# Antibody substitutions against a bacterial DUF6883 domain-containing protein

Target, a bacterial DUF6883 domain-containing protein: MKLPNPDNTVVERDKLVSYLLNAAHPDNGGKARFFQGLGFQRDRWETLATALRKLAREAAVMQSLESPHGQKYVIVGEIESPSGRVAMVQTIWIVERGADMPRLVTAYPYEE

Starting antibody Fv, numbered sequentially along each chain: VH: EVQLVESGGGLVQPGGSLRLSCAASGFSFSNYLMVWVRQAPGKGLEWVAFIWPGDGDKYYADTMKGRFTISRDNSKNTLYLQMNSLRAEDTAVYYCTRLNLPTLLMDVWGQGTLVTVSS VL: DIQMTQSPSSLSASVGDRVTITCSASSSVSDVYWYQQKPGKSPKPWIYRTSNLASGVPSRFSGSGSGTDFTLTISSLQPEDFATYYCQHVSDDSLTFGQGTKVEIK

A model of the two together, with the target as the first chain:
């Protein structure tokens, strides 16, 4: 099973700059440390966005779930990083009710 | 072996508090959605709360909202349930379980811990 | 939240009988999940995504349904099948069980 509309995913700038790559965000939970340790940088957020969109396009959907706001999709797989390291991440995407493009909800490390 | 072991149950008076723990072993705890399910004596299964991996988003059944708090400590492979303002109807066996994301089944359950709320 | 209503709440049947348990959702759902529980034991996963048998579940069990109406069927009841069966709806924010159906020896 593939993510619906996989070539038209949305990764919002504020999701990356204000949250995933922002170690000062109170709810960050170590995600910024993880991604920055791989060489992703806040001022070059597009590099992480590109890696996450590539994962969403190419990997199989692990699971989908009904949500009051639409349909969520869990995708787990490897991303390549600026440091040259490959890392496993779990990502969650949503297709909101009335929309057709998946949007990134969150991403974080996945232990193998 | 994959294992979940609940602890912290016991007898408590109405209005009291209790903290349940669930020790996990044999799997990558941080990857799993973790769940508390309860069962009153002679009654059916009732979900209490669950917590997503990663962001740690928490969800509660309506009857527990505001009184119970689920949390996890991935460094200790431990799930918690803080129960406050306990009532007689909270008397139940409390199970810890994990949700397998590929199937959405709760595939591993603990043995349960009994909470009795009585004057 | 979606409510799950099982019918009947209990039934008596003989070994070899065909048994059908119904699970109704308060609004349309994509799938339901089933658990078996014997007295004094923790529940066991039984059926996932409406019709897929969990590991170790005998082929005499089947699940079907769509929309709001779902069933668990046992084609020929065996002594080890006397248990309580629960259906469940799963979403990103709720894990609602039905009230259970107790299958008893006649």
């Amino acid at each position: 099973m593939k993510l619906p509309n996989p070539d038209n995913t949305v990764v919002e700038r504020d999701k990356l700059v204000s949250y995933l790559l922002n170690a000062a965000h109170p709810d960050n939970g170590g995600k910024a440390r993880f991604f920055q340790g791989l060489g992703f940088q806040r001022d070059r957020w597009e590099t992480l966005a590109t890696a996450l969109r590539k994962l969403a396009r190419e990997a199989a959907v692990m699971q989908s779930l009904e949500s009051p706001h639409g349909q969520k999709y869990v995708i787990v797989g490897e991303i390549e990083s600026p440091s040259g390291r490959v890392a496993m991440v779990q990502t969650i995407w949503i297709v909101e009710r009335g929309a057709d493009m998946p949007r990134l909800v969150t991403a974080y490390p996945y232990e193998e | 072996e994959v294992q979940l072991v609940e602890s912290g149950g016991g007898l408590v008076q109405p209005g009291g508090s209790l903290r349940l723990s669930c020790a996990a072993s044999g799997f990558s705890f941080s990857n799993y959605l973790m769940v508390w399910v309860r069962q009153a004596p002679g009654k059916g299964l009732e979900w209490v709360a669950f917590i997503w991996p990663g962001d740690g988003d928490k969800y509660y059944a309506d009857t527990m909202k505001g009184r119970f708090t689920i949390s996890r400590d991935n460094s200790k492979n431990t799930l918690y349930l803080q129960m406050n303002s306990l009532r007689a109807e909270d008397t139940a066996v409390y199970y810890c379980t994990r949700l397998n994301l590929p199937t959405l089944l709760m595939d591993v359950w603990g043995q349960g811990t009994l909470v009795t709320v009585s004057s | 939240d979606i409510q799950m209503t099982q019918s009947p709440s209990s039934l008596s049947a003989s070994v070899g009988d065909r048994v059908t348990i119904t699970c109704s959702a308060s609004s349309s759902v994509s799938d339901v999940y089933w658990y078996q529980q014997k007295p004094g034991k923790s529940p066991k996963p039984w059926i996932y995504r409406t019709s897929n048998l969990a590991s170790g579940v005998p082929s005499r069990f089947s699940g079907s349904g769509s929309g709001t109406d779902f069933t668990l069927t046992i084609s020929s009841l065996q002594p080890e099948d006397f248990a309580t069966y629960y259906c469940q709806h799963v979403s990103d924010d709720s894990l609602t069980f039905g009230q259970g159906t107790k299958v008893e020896i006649k």

All structures here are computed, and every effect on binding is an estimate that no experiment has tested.

## Heavy Pro102Ser and Thr103Ser

In CDR-H3, heavy Pro102 rests against target Met62 and hydrogen-bonds through its backbone to Gln63, which heavy Thr103 only grazes. Replacing both with serine makes predicted binding stronger, and this candidate becomes the parent.

The serines keep those contacts. Elsewhere, light Asp92 gains contact with target Leu65, while heavy Trp52, Leu101 and Leu104 give up some of theirs. Smaller side chains may let the loop settle more comfortably, but this pair alone cannot tell us which substitution matters.

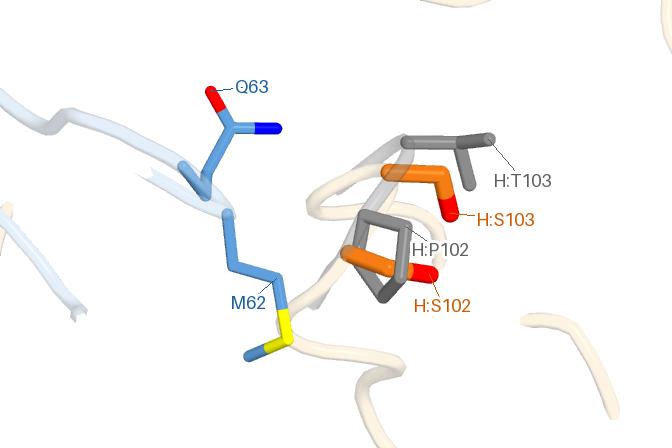
Heavy Pro102Ser and Thr103Ser beside target Met62 and Gln63, with old side chains gray, new ones orange and target residues blue. Only one of the repeated predictions is pictured each time, with dashes for its possible hydrogen bonds; the text goes by what most predictions agree on, which may be fewer bonds.

## Heavy Asp55Glu

Heavy Asp55, in CDR-H2, hydrogen-bonds to target Tyr19 and Thr106 and forms a salt bridge with Lys31. For Asp55Glu, the computed call is worse.

Glutamate loses that network and merely lies against target Gly29. The charge is the same, so the extra methylene probably carries the carboxylate past its partners.

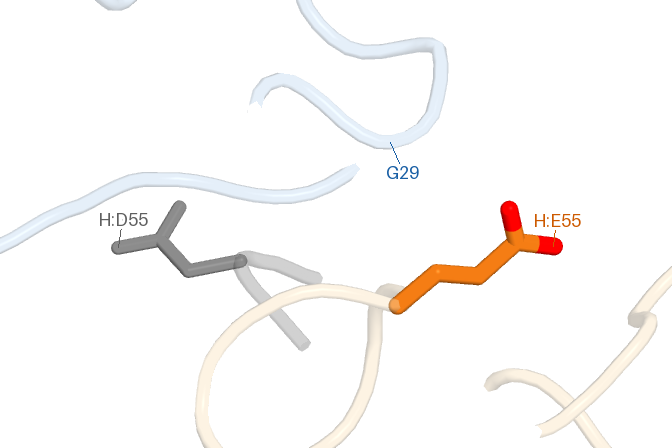
Heavy Asp55Glu near target Gly29, with the old binder laid onto the new pose.

## Light Asp92Val

Light Asp92, in CDR-L3, touches target Leu65, hydrogen-bonds to Ser67, forms a salt bridge with Lys72 and pairs backbone to backbone with Glu66. Asp92Val is expected to strengthen the complex, and it is carried forward.

Valine keeps the backbone pairing and nestles against all these residues. The pose also shifts: heavy Ser30 and Asn31 trade contacts around target Tyr110 and Glu111 for hydrogen bonds to Lys31 and, from the Asn31 backbone, to Tyr108. A compact nonpolar group plausibly suits Leu65 and the aliphatic stem of Lys72 better than a carboxylate that must shed water, though the new pose may contribute too.

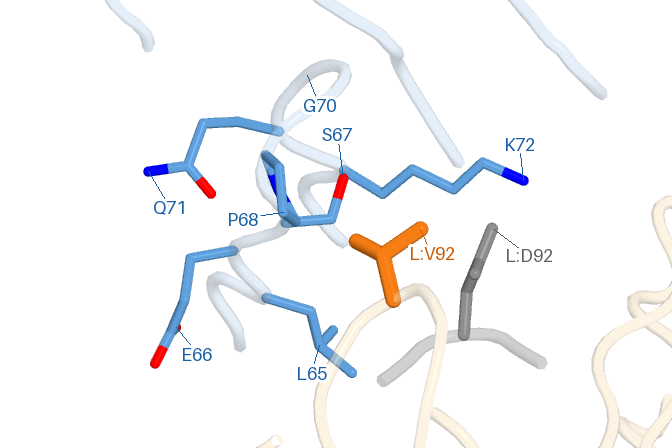
Light Asp92Val among target Leu65, Glu66, Ser67 and Lys72.

## Heavy Ser102Lys

In the shifted pose, heavy Ser102 holds the target only through its backbone hydrogen bond to Gln63. The predicted outcome of Ser102Lys is a large loss of engagement.

Lysine keeps that bond, reaches target Met62 and hydrogen-bonds to Tyr110. The added contacts do not explain the loss, but confining a long, charged side chain here may cost more than they return.

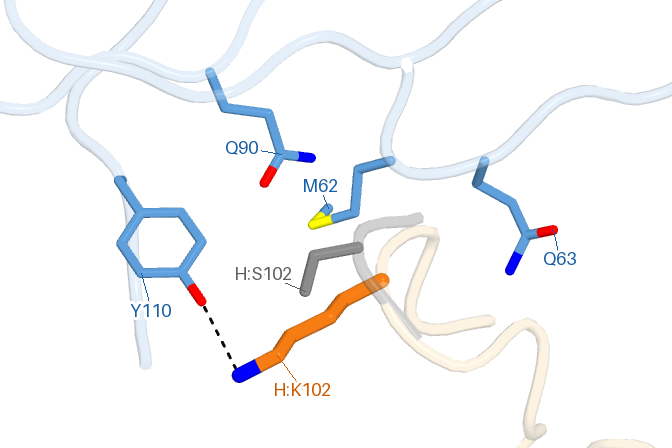
Heavy Ser102Lys with target Met62, Gln63, Gln90 and Tyr110.

## Light Val90Lys

Light Val90, in CDR-L3, just brushes target Leu65. With Val90Lys, the modelled interaction loses strength against the parent.

Lysine makes the same marginal contact, so the interface offers no clear explanation. Valine may help support the loop that presents light Val92.

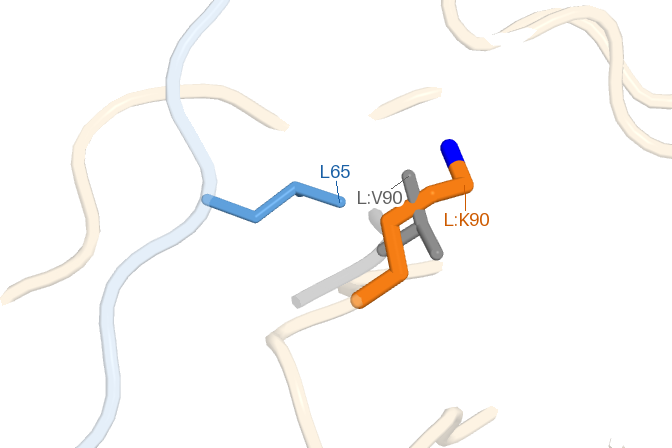
Light Val90Lys near target Leu65.

## Heavy Asn31Gly

Heavy Asn31, in CDR-H1, hydrogen-bonds to target Lys31 and lies against Tyr108, which its backbone also bonds to. Asn31Gly makes predicted binding much weaker.

Only the backbone bond survives at this position, and the heavy framework residue Asn74 loses its hydrogen bond to target Asp27. The asparagine side chain seems to anchor this edge of the site, and glycine may also loosen the loop.

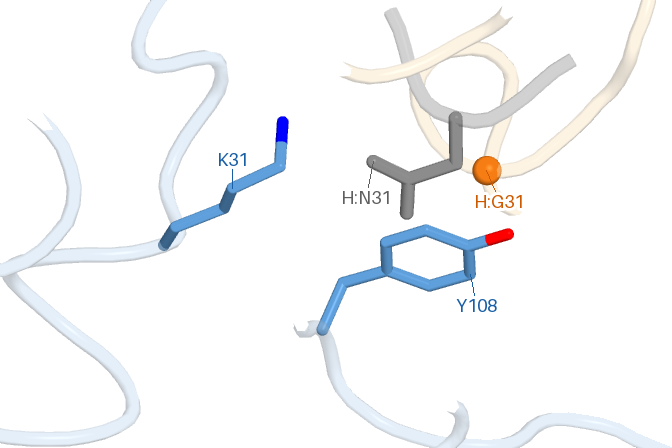
Heavy Asn31Gly beside target Lys31 and Tyr108.

## Heavy Asp57Glu

Heavy Asp57, in CDR-H2, forms a salt bridge with target Lys72. The computed call on Asp57Glu is better, and this candidate is the new parent.

Glutamate has no persistent contact with the target, so the contacts do not account for the gain. Heavy Asp55 also pairs with Lys72 in this pose, which may make another carboxylate there dispensable.

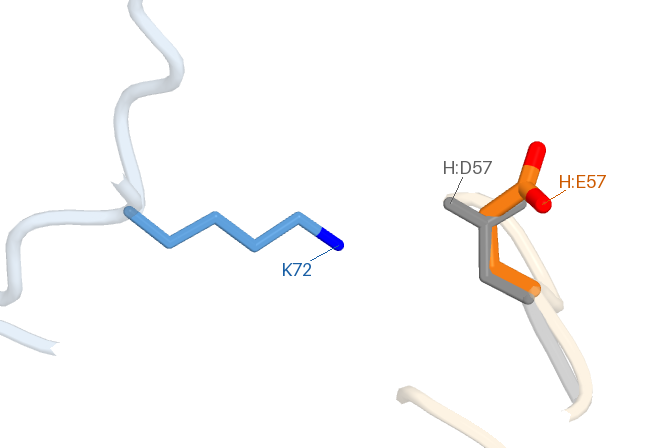
Heavy Asp57Glu near target Lys72.

## Heavy Ser102Lys on the Glu57 parent

Heavy Ser102 still offers just its backbone bond to target Gln63. In this background, Ser102Lys is expected to weaken the complex greatly.

Lysine again lies against target Met62 and Tyr110, now hydrogen-bonding to the backbone of Glu111. The same result with a different bonding partner suggests that the trouble is the side chain's size or charge.

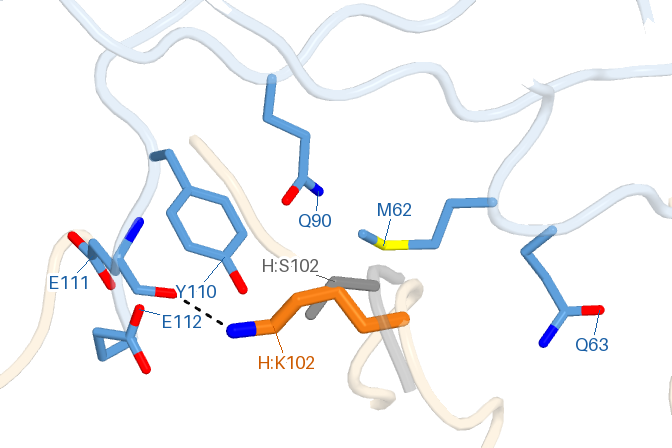
Heavy Ser102Lys with target Met62, Gln63, Tyr110 and Glu111.

## Heavy Leu104Thr and light Val92Tyr

Heavy Leu104, in CDR-H3, covers target Gln63 and Leu65, while light Val92 sits against Leu65, Glu66, Ser67 and Lys72. Together, Leu104Thr and Val92Tyr bring a large predicted loss of engagement.

Threonine hydrogen-bonds to Gln63 but leaves Leu65, and tyrosine stretches out to bond with the backbone of target His69 and Gly70. Heavy Asp55 loses its salt bridge to Lys72, and heavy Ser102 its bond to Gln63. The new polar contacts apparently cannot replace what is disturbed, though either substitution could be responsible.

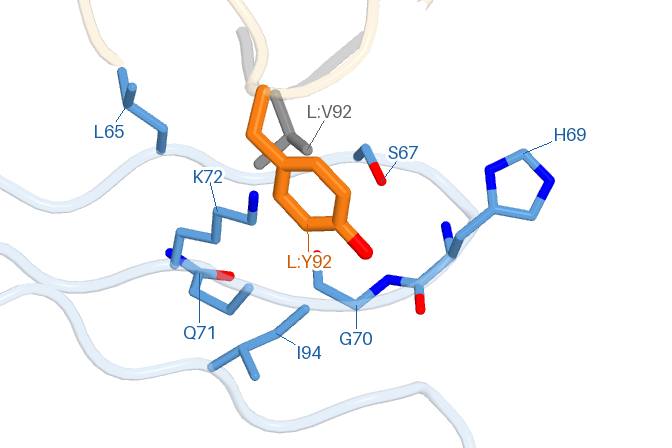
Light Val92Tyr among target Leu65, Ser67, His69, Gly70 and Lys72.

## Light Val92Tyr alone

Here only light Val92 changes, at its seat between target Leu65 and Lys72. The Val92Tyr candidate's predicted interaction loses strength against the parent.

Tyrosine keeps the backbone pairing with Glu66 and reaches target Ile92, but the pose shifts. Heavy Ser30 and Asn31 let go of target Lys31 and Tyr108 and return to Tyr110 and Glu111. The ring is probably too bulky for the arrangement valine allows. The loss is smaller than in the paired candidate, suggesting that heavy Leu104Thr adds a cost there.

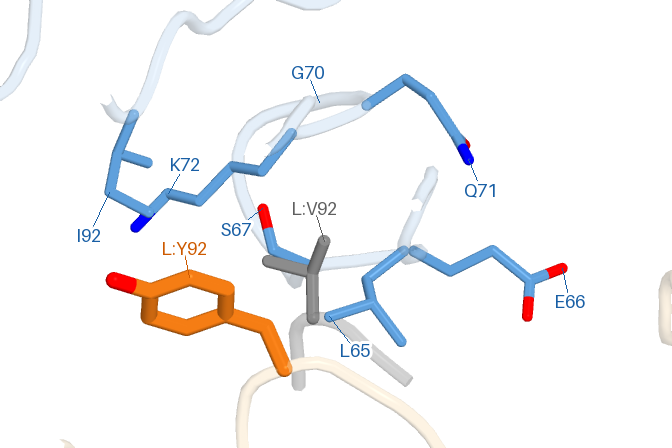
Light Val92Tyr among target Leu65, Glu66, Ser67, Lys72 and Ile92.

## Heavy Ser30Lys

Heavy Ser30, in CDR-H1, hydrogen-bonds to target Lys31. Ser30Lys makes predicted binding far weaker.

The candidate has no reliable modelled placement on the target, so its contacts cannot be read. A likely cause is that a long cation replaces a small hydrogen-bond acceptor right beside a target lysine.

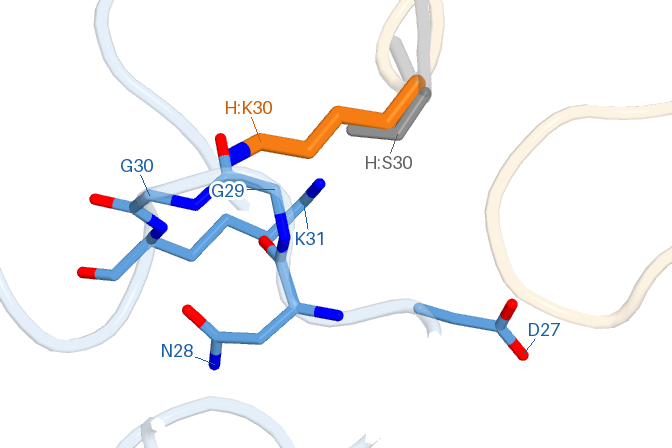
Heavy Ser30Lys near target Asp27 through Lys31, with the variant laid onto the parent's pose.

## Heavy Leu104Phe and light Ser91Gln

Heavy Leu104 rests on target Gln63 and Leu65, and light Ser91, in CDR-L3, skims Leu65 and Glu66. For Leu104Phe with Ser91Gln, the computed call is much worse.

Both new residues keep the same partners, and light Val90 makes firmer contact with Leu65, so nothing visibly lost explains the result. Enlarging both side chains may crowd the area around Leu65, but their effects cannot be separated.

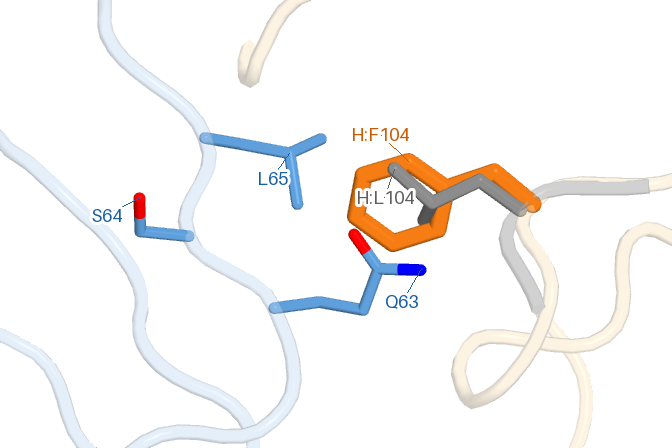
Heavy Leu104Phe against target Gln63, Ser64 and Leu65.

## Heavy Ser102Pro

This substitution restores the starting proline where heavy Ser102 bonds through its backbone to target Gln63, leaving heavy Ser103 in place. Ser102Pro is expected to weaken the complex.

Proline keeps the bond and adds contact with target Met62 and Gln90. Its bulk or rigid backbone may fit less well. Serine is thus preferred at 102 in its own right, at least in this parent.

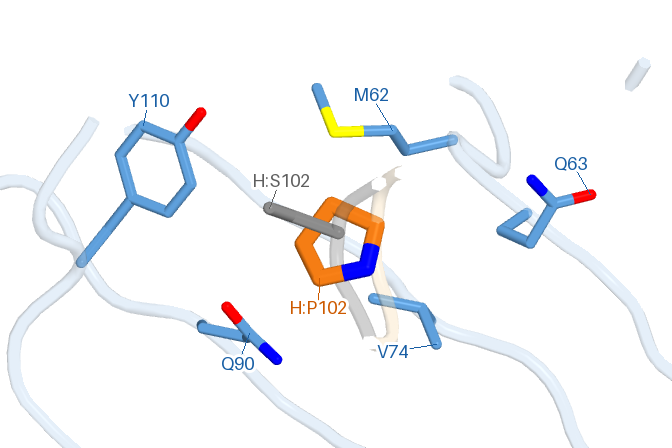
Heavy Ser102Pro with target Met62, Gln63 and Gln90.

## Light Leu95Ile

Light Leu95, in CDR-L3, has no lasting contact with the target. The predicted outcome of Leu95Ile is a loss of engagement.

Isoleucine makes no steady contact either, so any effect is presumably indirect. Branching nearer the backbone could alter the loop's shape or its fit against the heavy chain.

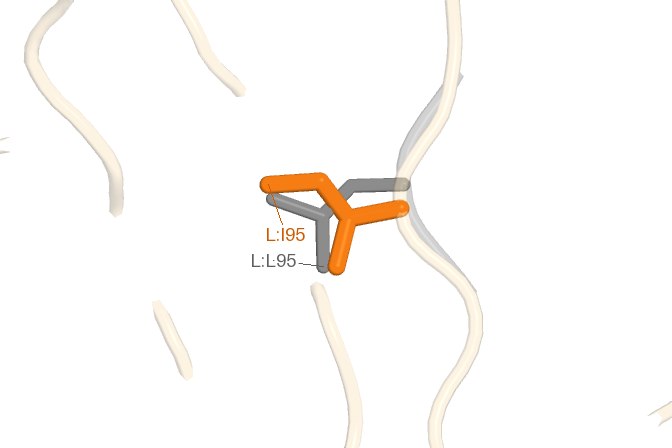
Light Leu95Ile, with no target residue close enough to be drawn.

## Heavy Ser102Asn

Asparagine is a modest, uncharged enlargement of heavy Ser102, whose backbone holds target Gln63. The Ser102Asn candidate's modelled interaction loses a great deal of strength against the parent.

Like lysine, asparagine keeps the backbone bond, touches target Met62 and Tyr110, and bonds to the Glu111 backbone. Charge alone therefore cannot explain this position. Every larger residue tried adds contacts yet fares worse, which points to limited room.

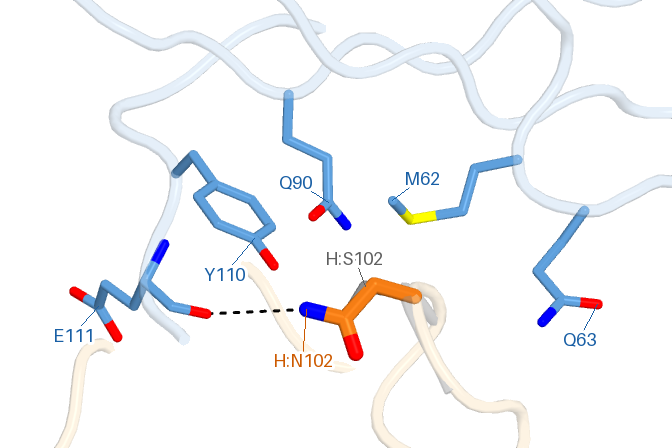
Heavy Ser102Asn with target Met62, Gln63, Tyr110 and Glu111.

## Heavy Met106Leu and light Val92Phe

Heavy Met106, in CDR-H3, makes no steady target contact, while light Val92 sits against target Leu65 through Ser67 and Lys72. Met106Leu with Val92Phe makes predicted binding weaker.

Leucine also stays clear of the target. Phenylalanine behaves as tyrosine did alone, reaching target Ile92 while the pose shifts and CDR-H1 releases Lys31 and Tyr108. That resemblance implicates the aromatic ring, although a contribution from Met106Leu cannot be excluded.

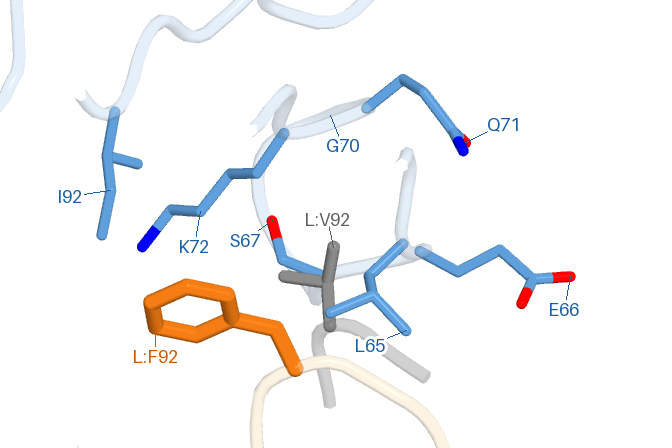
Light Val92Phe among target Leu65, Glu66, Ser67, Lys72 and Ile92.

## Heavy Leu101Asn

Heavy Leu101, in CDR-H3, makes a hydrophobic contact with target Ile92. The computed call on Leu101Asn is far worse.

No dependable pose emerges for this candidate. Asparagine is close to leucine in shape but polar, so the likely problem is an amide facing a nonpolar surface that cannot satisfy its hydrogen bonds.

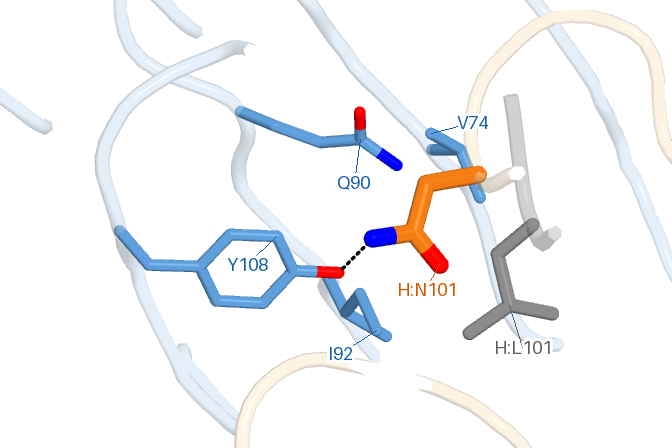
Heavy Leu101Asn near target Val74, Gln90, Ile92 and Tyr108.

## Light Ser91Thr

Light Ser91 lies at the margin of target Leu65 and Glu66. Ser91Thr is expected to leave the complex essentially unchanged, and the parent stays.

Threonine makes the same glancing contacts, so the extra methyl seems to be accommodated without contributing anything.

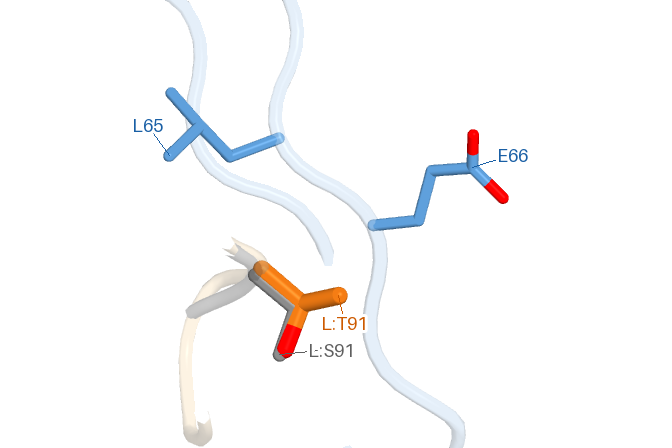
Light Ser91Thr near target Leu65 and Glu66.

## The resulting design

The best design carries heavy Asp57Glu, Pro102Ser and Thr103Ser together with light Asp92Val. It is predicted to bind far better than the starting antibody, and its interface is modelled with confidence.

Its sequence: VH: EVQLVESGGGLVQPGGSLRLSCAASGFSFSNYLMVWVRQAPGKGLEWVAFIWPGDGEKYYADTMKGRFTISRDNSKNTLYLQMNSLRAEDTAVYYCTRLNLSSLLMDVWGQGTLVTVSS VL: DIQMTQSPSSLSASVGDRVTITCSASSSVSDVYWYQQKPGKSPKPWIYRTSNLASGVPSRFSGSGSGTDFTLTISSLQPEDFATYYCQHVSVDSLTFGQGTKVEIK

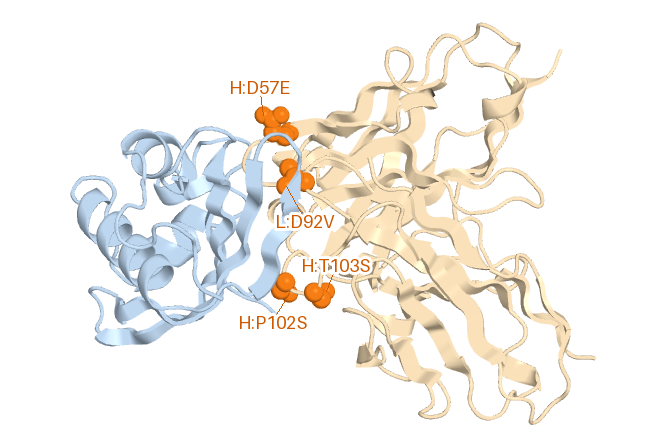
The whole final complex, with the target pale blue, the binder pale orange and side chains that differ from the start as orange spheres.

## What this target wants from a binder

The predictions favor compact aliphatic side chains over the target strands bearing Leu65 and Ile92. Heavy Leu101 meets Ile92, heavy Leu104 covers Gln63 and Leu65, and light Val92 fits between Leu65 and Lys72, with heavy Trp52 also lying against that pair. Backbone hydrogen bonds from heavy 102 to target Gln63 and from light 92 to Glu66 help set the register, and these positions do best with serine and valine respectively.

Toward the edge of the site, the predictions favor short polar residues. Heavy Ser30 and Asn31 bond to target Lys31, Asn31 also holds Tyr108, and heavy Ser28 and Asn74 reach Glu111 and Asp27. Heavy Asp55 pairs with target Lys72, and aspartate was preferred to glutamate there when compared in the earlier pose. At heavy 57, glutamate is favored despite making no steady contact.

The predictions disfavor anything larger than serine at heavy 102, an aromatic ring at light 92, lysine at heavy 30, glycine at heavy 31 and a polar amide at heavy 101. Light Val90 and Leu95 are also best kept, despite little or no direct contact. Across this site, a side chain that fits the available space tends to fare better in the models than a longer one that touches more of the target.